Interviewer: How does a small protein grip a helical surface where glycine and alanine offer little to hold, and many neighboring side chains are polar or charged? That is the problem posed by this chemoreceptor zinc-binding domain-containing protein from Rhodobacterales.

The target sequence is: MSTPEIYQKLTDAIGAHGAWKHRLRVAVHMNDRQDLVKDAGDHHNCAFGRWLDGLSPEVRGSQEAQETIRRHAEFHSKASKVAQKIVLGQKDLALALLDAEFSEASKVLTSAVSRWKFAVSR

The starting minibinder is: MIDIDQFTIPELYYLASIIYMEAVKKGNEEIVEALDFNSDEEQIKSFKKNRKSYEKYLLEFLKKRQ

This is the structural model for those sequences.
């Protein structure tokens, strides 16, 4: 896989995962459904997660890739917790989690992906 | 000039998600920062302040609303 292809995938991941904040706020207002929990939490089934799973051992073995894989799983775990509160109708608690531990997980993931982007670009 | 008050709160969050992803893709840091809000009020203010920058998305959404 070429450096430009990796760089573009990492850029797309920043956008897609950063936008989850807005998607979860939509869900708070719309009293969203049970499938939100699965969609938010299934890090192997998002486009970035599938891309990560398909990486060669050489690419996946880098420190930056391994950190990103860990932070990505943590991100979806925190997103799932927000989604669970939404599904239960616990809007105030959902917003509190969204603004606290989800927000932190999102910043940490973005930082990890950005470090990987820097590593591949020099 | 598009009236932001004609949109519901969830419609604006939905649009914010789309505009945010495009802004990251294009490296538009000003828009990325403008869409980093933490309340419904901040969202409305951001759309009103940056209305011209978001006009394409707002118009396209209104067209699809039908």

Designer: Structures and outcomes here all come from computation, with nothing measured at the bench. The binder's first helix lies along the target from Ile14 to Met30, while binder residues 35 to 40 add polar contacts. Each step edits the parent sequence, meaning the best binder so far.

Interviewer: What does Y13W/Y20N do?

Designer: It gives a far poorer predicted binder. In the first helix, binder Tyr13 rests against target Arg25, Val26 and His29, while Tyr20 covers target Gly15, Gly18, Ala19 and His22. The variant has no reliable placement. Asparagine may cover that shallow patch poorly, but tryptophan's bulk could also matter.

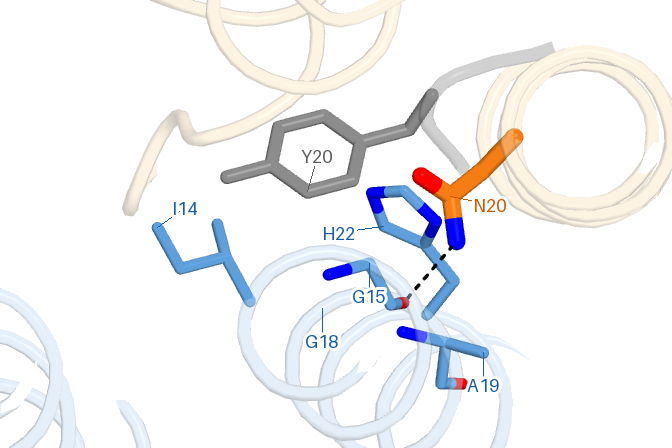
Y20N near target Gly15, Gly18, Ala19 and His22, with the old side chain gray, the new one orange and target residues blue. The close-ups each come from a single predicted structure, whose polar contacts are dashed; only those that persist from model to model count as bonds in the text.

Interviewer: And Y13D/S17W/F37H?

Designer: Expect a much weaker binder. Binder Ser17 and loop residue Phe37 both touch target His22 in the parent sequence. Tryptophan might crowd that histidine, while aspartate removes the ring at 13, though the new pose is too uncertain to tell.

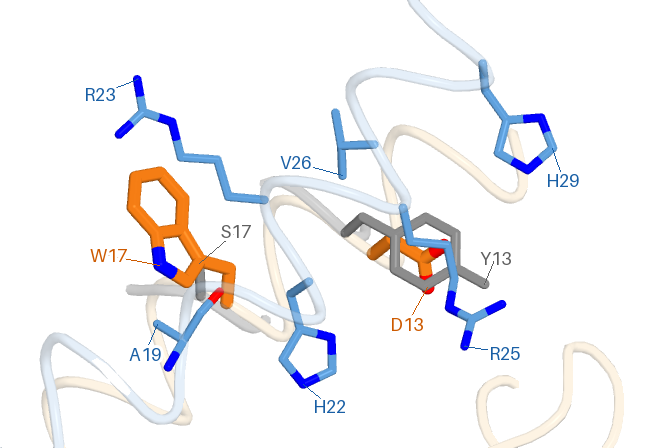
Y13D/S17W beside target His22, Arg25, Val26 and His29.

Interviewer: How about Y20F/M21F?

Designer: That is a far poorer predicted binder. Binder Met21 lies over target Gly15, Ala16 and Ala19, where a rigid ring may fit badly. Tyr20 also loses its hydroxyl, and without a dependable pose neither edit can be singled out.

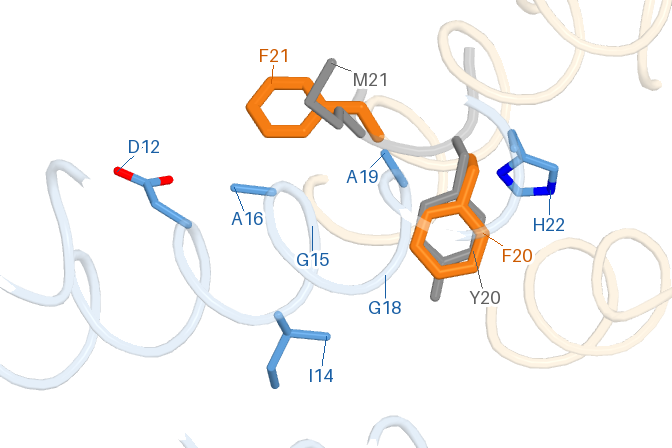
Y20F/M21F near target Gly15, Ala16, Gly18 and Ala19.

Interviewer: What comes of I9Q/S17N/M21H?

Designer: A much weaker binder is expected. Binder Ile9, against target His29, and Met21 both give way to polar residues, which may be costly to bury. The resulting arrangement is unresolved.

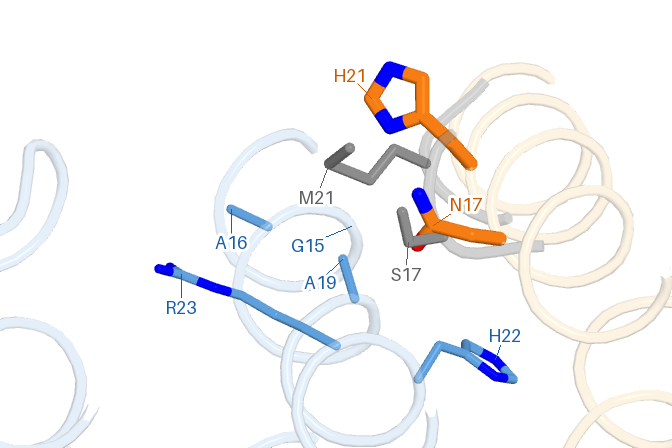
M21H/S17N beside target Gly15, Ala19 and His22.

Interviewer: What about Q6K/K25R/K26A?

Designer: This is a better predicted binder, and it becomes the parent sequence. Binder Lys25, in the first helix, only grazes target Gln8 and Thr11, whereas arginine forms a salt bridge with target Asp12. Its broad guanidinium group suits a carboxylate. Binder positions 6 and 26 make no lasting contact before or after, so the bridge is a plausible explanation, though not an isolated one.

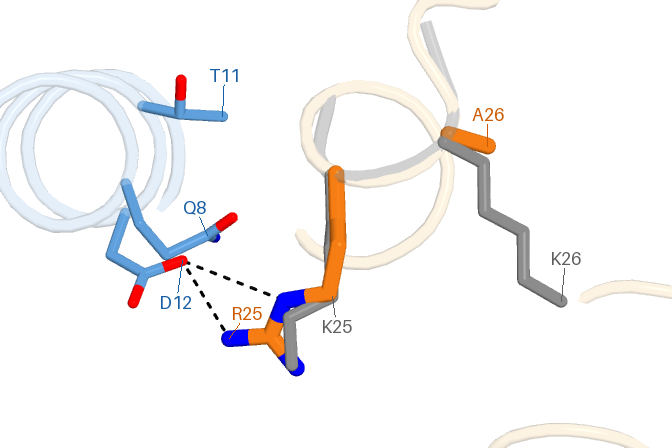
K25R/K26A with target Gln8, Thr11 and Asp12.

Interviewer: Where does Y13K/A16G/S17D lead?

Designer: To a far poorer predicted binder. Binder Tyr13 now also hydrogen-bonds to target Arg25, which lysine might repel. Binder Ala16 sits against target His22, and glycine removes its methyl and may loosen the helix. No trustworthy pose emerges.

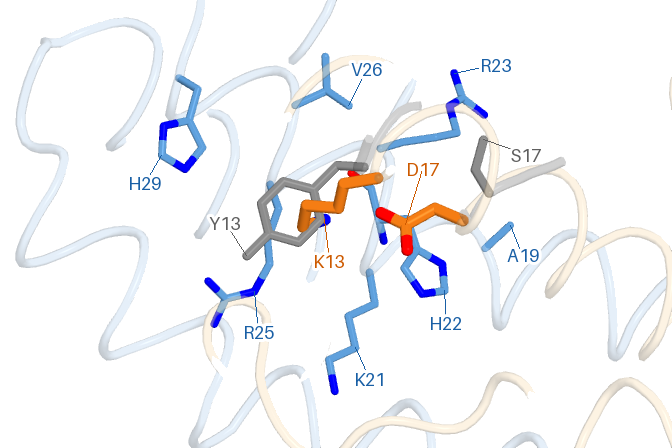
Y13K/S17D, laid onto the parent sequence's pose, near target His22, Arg25 and His29.

Interviewer: And I9N/Y13W/M21A?

Designer: The variant is expected to be a much weaker binder. All three edits alter nonpolar contacts along the first helix, and its placement becomes uncertain. Tryptophan at 13 has appeared before, but again has company, so its own effect is unknown.

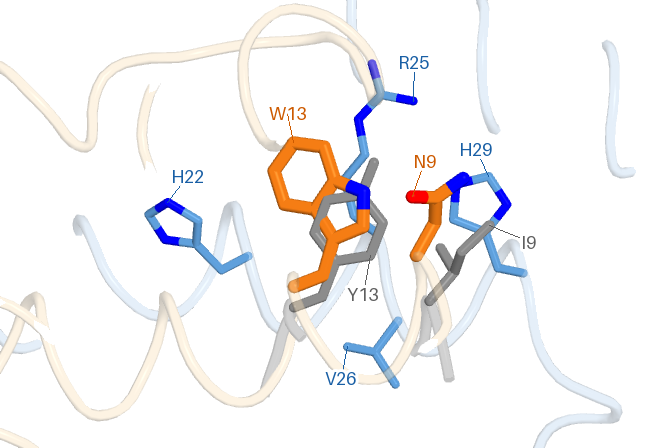
Y13W/I9N beside target Arg25, Val26 and His29.

Interviewer: How does P10M/A16N/N38E fare?

Designer: It is a far poorer predicted binder. Binder Pro10, early in the first helix, meets target Val26, His29 and Met30. Loop residue Asn38 hydrogen-bonds to target Lys21 and, through backbone, to target Arg25. Glutamate might seem suited to those basic residues, yet the combination has no convincing pose.

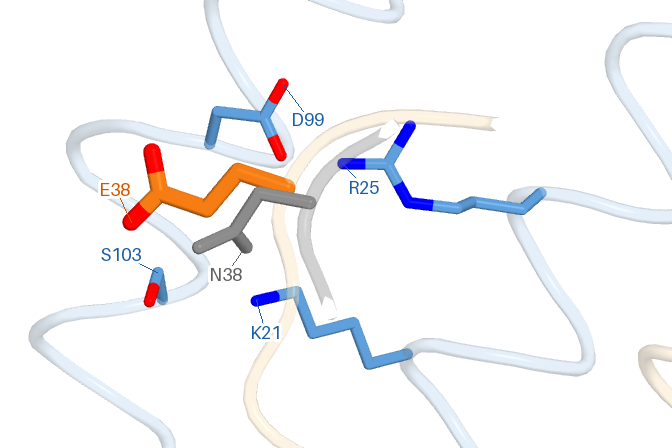
N38E among target Lys21, Arg25, Asp99 and Ser103.

Interviewer: What happens with P10R/L35E/N38D?

Designer: Again, a much weaker binder is expected. Arginine brings charge to Pro10's largely nonpolar patch. Binder Leu35, in the second helix, makes a backbone hydrogen bond to target His22, so glutamate might act indirectly, through the fold. The new contacts cannot be established.

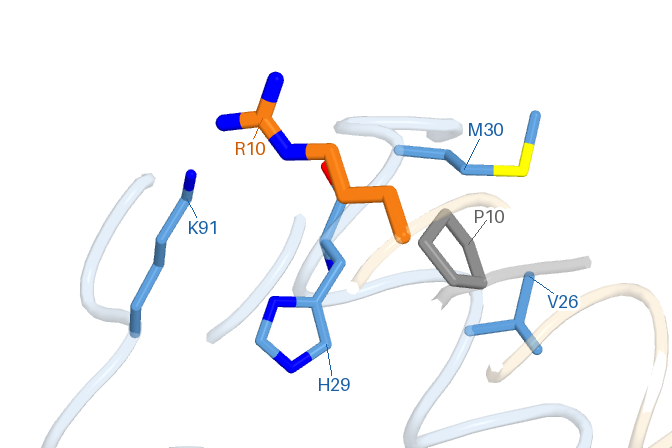
P10R near target Val26, His29 and Met30.

Interviewer: And P10H/S17H/D40G?

Designer: This too is a far poorer predicted binder. Binder Asp40, in the third helix, hydrogen-bonds to target His29, and glycine removes its side chain. The larger histidines may also fit poorly, but the complex is too ill-defined to say.

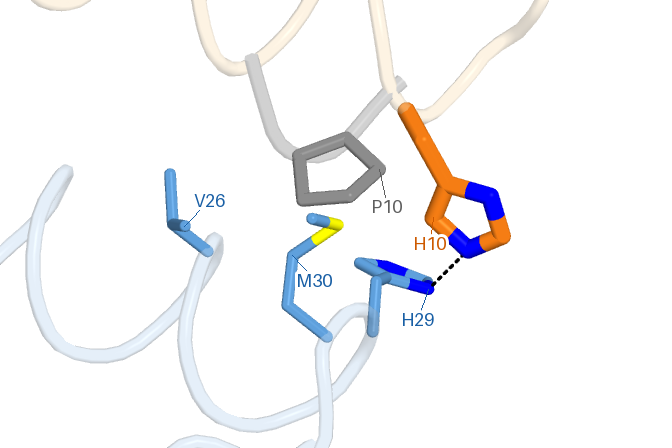
P10H beside target Val26, His29 and Met30.

Interviewer: What does M21P/Q43M/L58Y bring?

Designer: It is expected to be a stronger binder, and all three edits carry forward. Binder Pro21 keeps methionine's contacts with target Gly15 and Ala19 but drops target Ala16. Binder Ser17 leaves target His22, and Tyr20 leaves target Ala19 and His22. Third-helix positions 43 and 58 have no consistent target contact either way. Proline may reshape the helix, but the contacts don't explain the gain.

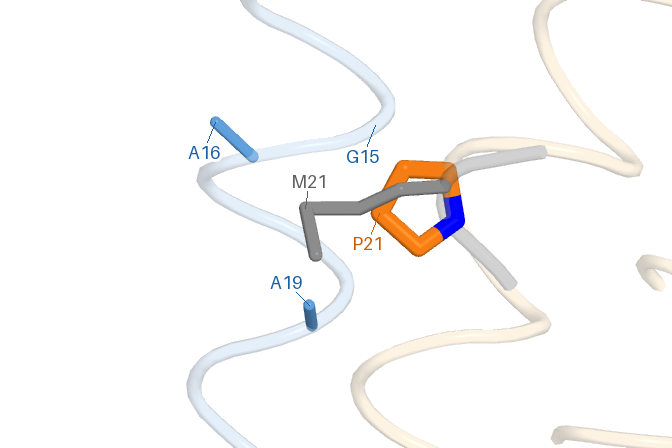
M21P over target Gly15, Ala16 and Ala19.

Interviewer: How about Y14R/A16L/V24T?

Designer: The result is a far poorer predicted binder. Binder Arg14 sits against target Val26, which tyrosine only brushes. Leu16 still meets target His22, and Thr24 keeps valine's contacts with target Ile14 and Gly15. Binder Tyr20 even regains its lost contacts, and Asp36 bridges to target Lys107. Polar groups against nonpolar surface may be costly, but the contacts alone don't account for the decline.

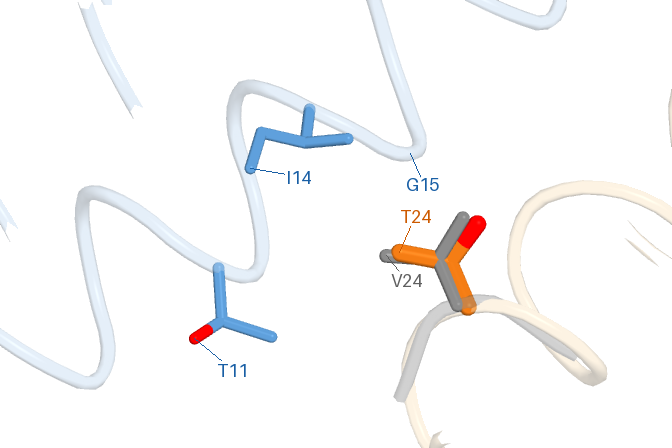
V24T near target Thr11, Ile14 and Gly15.

Interviewer: And Y20R/P21V?

Designer: That pair is expected to make a much weaker binder. Binder Tyr20 and Pro21 cover target Gly15, Gly18 and Ala19 between them. Arginine finds no complementary charge in those residues, and valine removes proline's backbone constraint. Either could explain the unsettled pose.

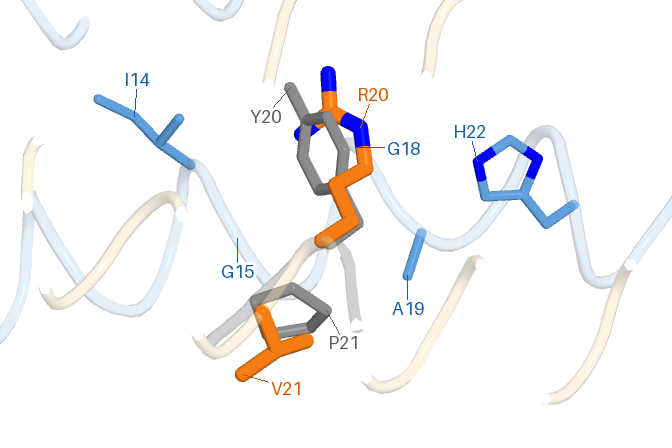
Y20R/P21V beside target Gly15, Gly18 and Ala19.

Interviewer: What follows from Y13A/R25E/D40Y?

Designer: A far poorer predicted binder. Binder Ala13 keeps target Arg25 but loses His29. Binder Glu25 gives up the bridge to target Asp12, which it probably repels. Binder Tyr40 gains contacts with target Arg25, His29 and Leu95, including a hydrogen bond to His29, and Phe37 reaches target Arg25, apparently without compensating.

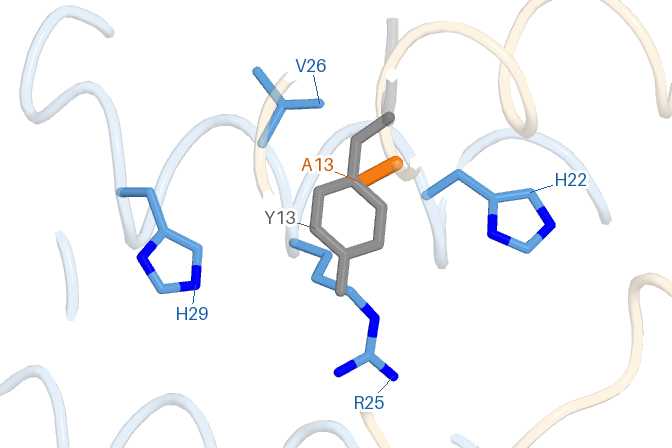
Y13A near target Arg25, Val26 and His29.

Interviewer: What about A16L/R25Y?

Designer: It is expected to be a much weaker binder. Binder Leu16 retains target His22, and Asn38 picks up target Asp99, but Tyr25 only skims target Gln8 and Thr11. The missing salt bridge may matter, as may leucine's bulk.

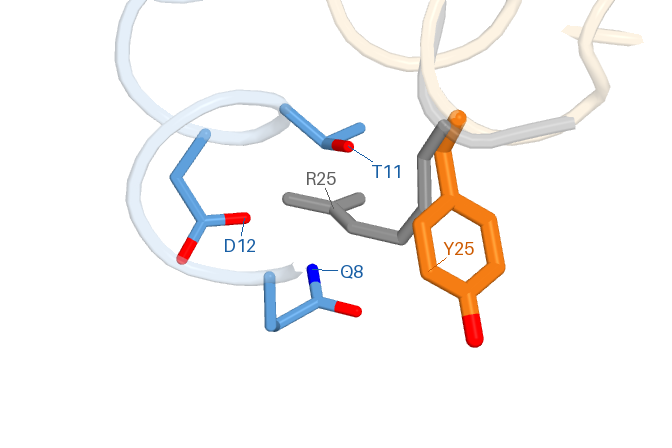
R25Y with target Gln8, Thr11 and Asp12.

Interviewer: And Y14S/A16D/L35D?

Designer: These give a far poorer predicted binder. Aspartates replace binder Ala16 and Leu35, both beside target His22, and burying charge there may be unfavorable. Serine removes a ring with only marginal contact to target Val26. The pose is too doubtful to apportion blame.

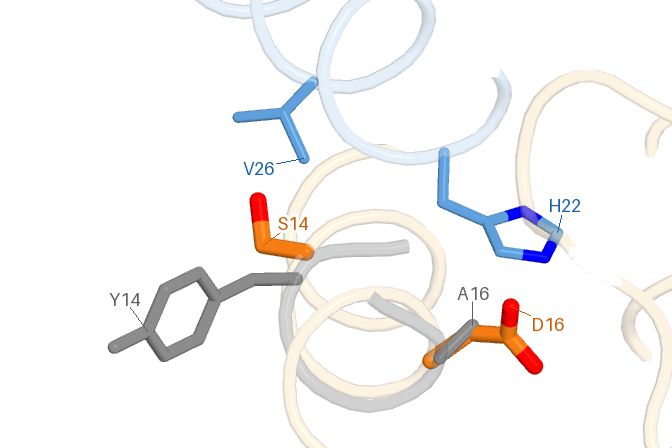
Y14S/A16D, laid onto the parent sequence's pose, near target His22 and Val26.

Interviewer: What does E55S/K64R do?

Designer: It yields a better predicted binder, which becomes the parent sequence. Both positions are in the binder's third helix and have no persistent target contact before or after, so the interface offers no explanation.

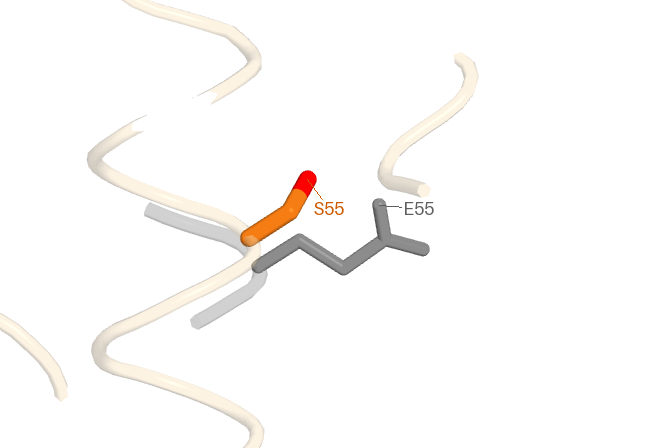
E55S, with no target residue close enough to be drawn.

Interviewer: And A16M/R25K/S39T?

Designer: A much weaker binder is expected. Binder Met16 still meets target His22, loop position 39 loses its faint touch on target Arg25, and Phe37 gains a backbone hydrogen bond to target Lys21. Binder Lys25 keeps the positive charge but not the bridge to target Asp12, suggesting that arginine's reach and shape matter.

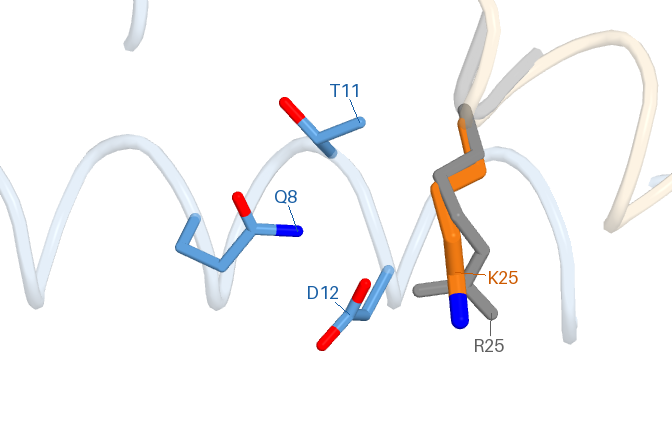
R25K beside target Gln8, Thr11 and Asp12.

Interviewer: Which design comes out best?

Designer: The one combining Q6K/K25R/K26A, M21P/Q43M/L58Y and E55S/K64R. It is a far better predicted binder than the start, with a confidently modelled interface.

Its sequence is: MIDIDKFTIPELYYLASIIYPEAVRAGNEEIVEALDFNSDEEMIKSFKKNRKSYSKYYLEFLKRRQ

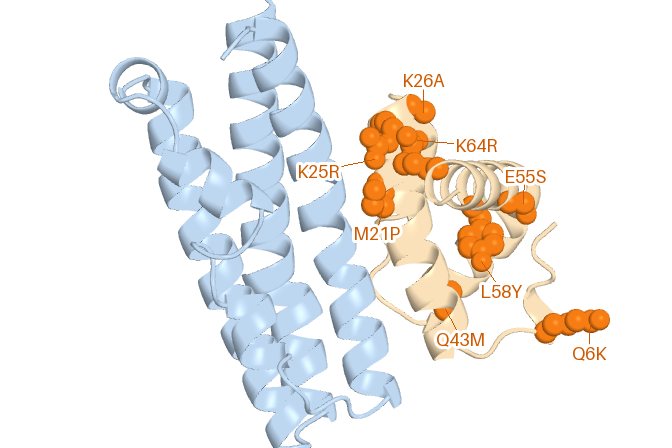
The final complex, with the target pale blue, the binder pale orange and side chains that differ from the start as orange spheres.

Interviewer: So what does this target want from a binder?

Designer: The predictions favor a largely nonpolar helix face with polar anchors. Binder Ile9 and Pro10 cover target His29, with Pro10 also on Met30, and binder Tyr13 offers a ring and a hydrogen bond to target Arg25. Small Ala16 sits against target His22. Binder Tyr20, Pro21 and Val24 cover the shallow patch around target Gly15, and binder Arg25 pairs with target Asp12. Binder Leu35 and Phe37 flank target His22, while Asp36 and Asn38 give target Lys21 a salt bridge and a hydrogen bond.

The predictions disfavor combinations that replace either interface tyrosine, enlarge position 16, put charge on nonpolar patches or remove the arginine at binder position 25. Since edits always come in groups, these are patterns and not verdicts on single residues, and added contacts alone do not make a better predicted binder.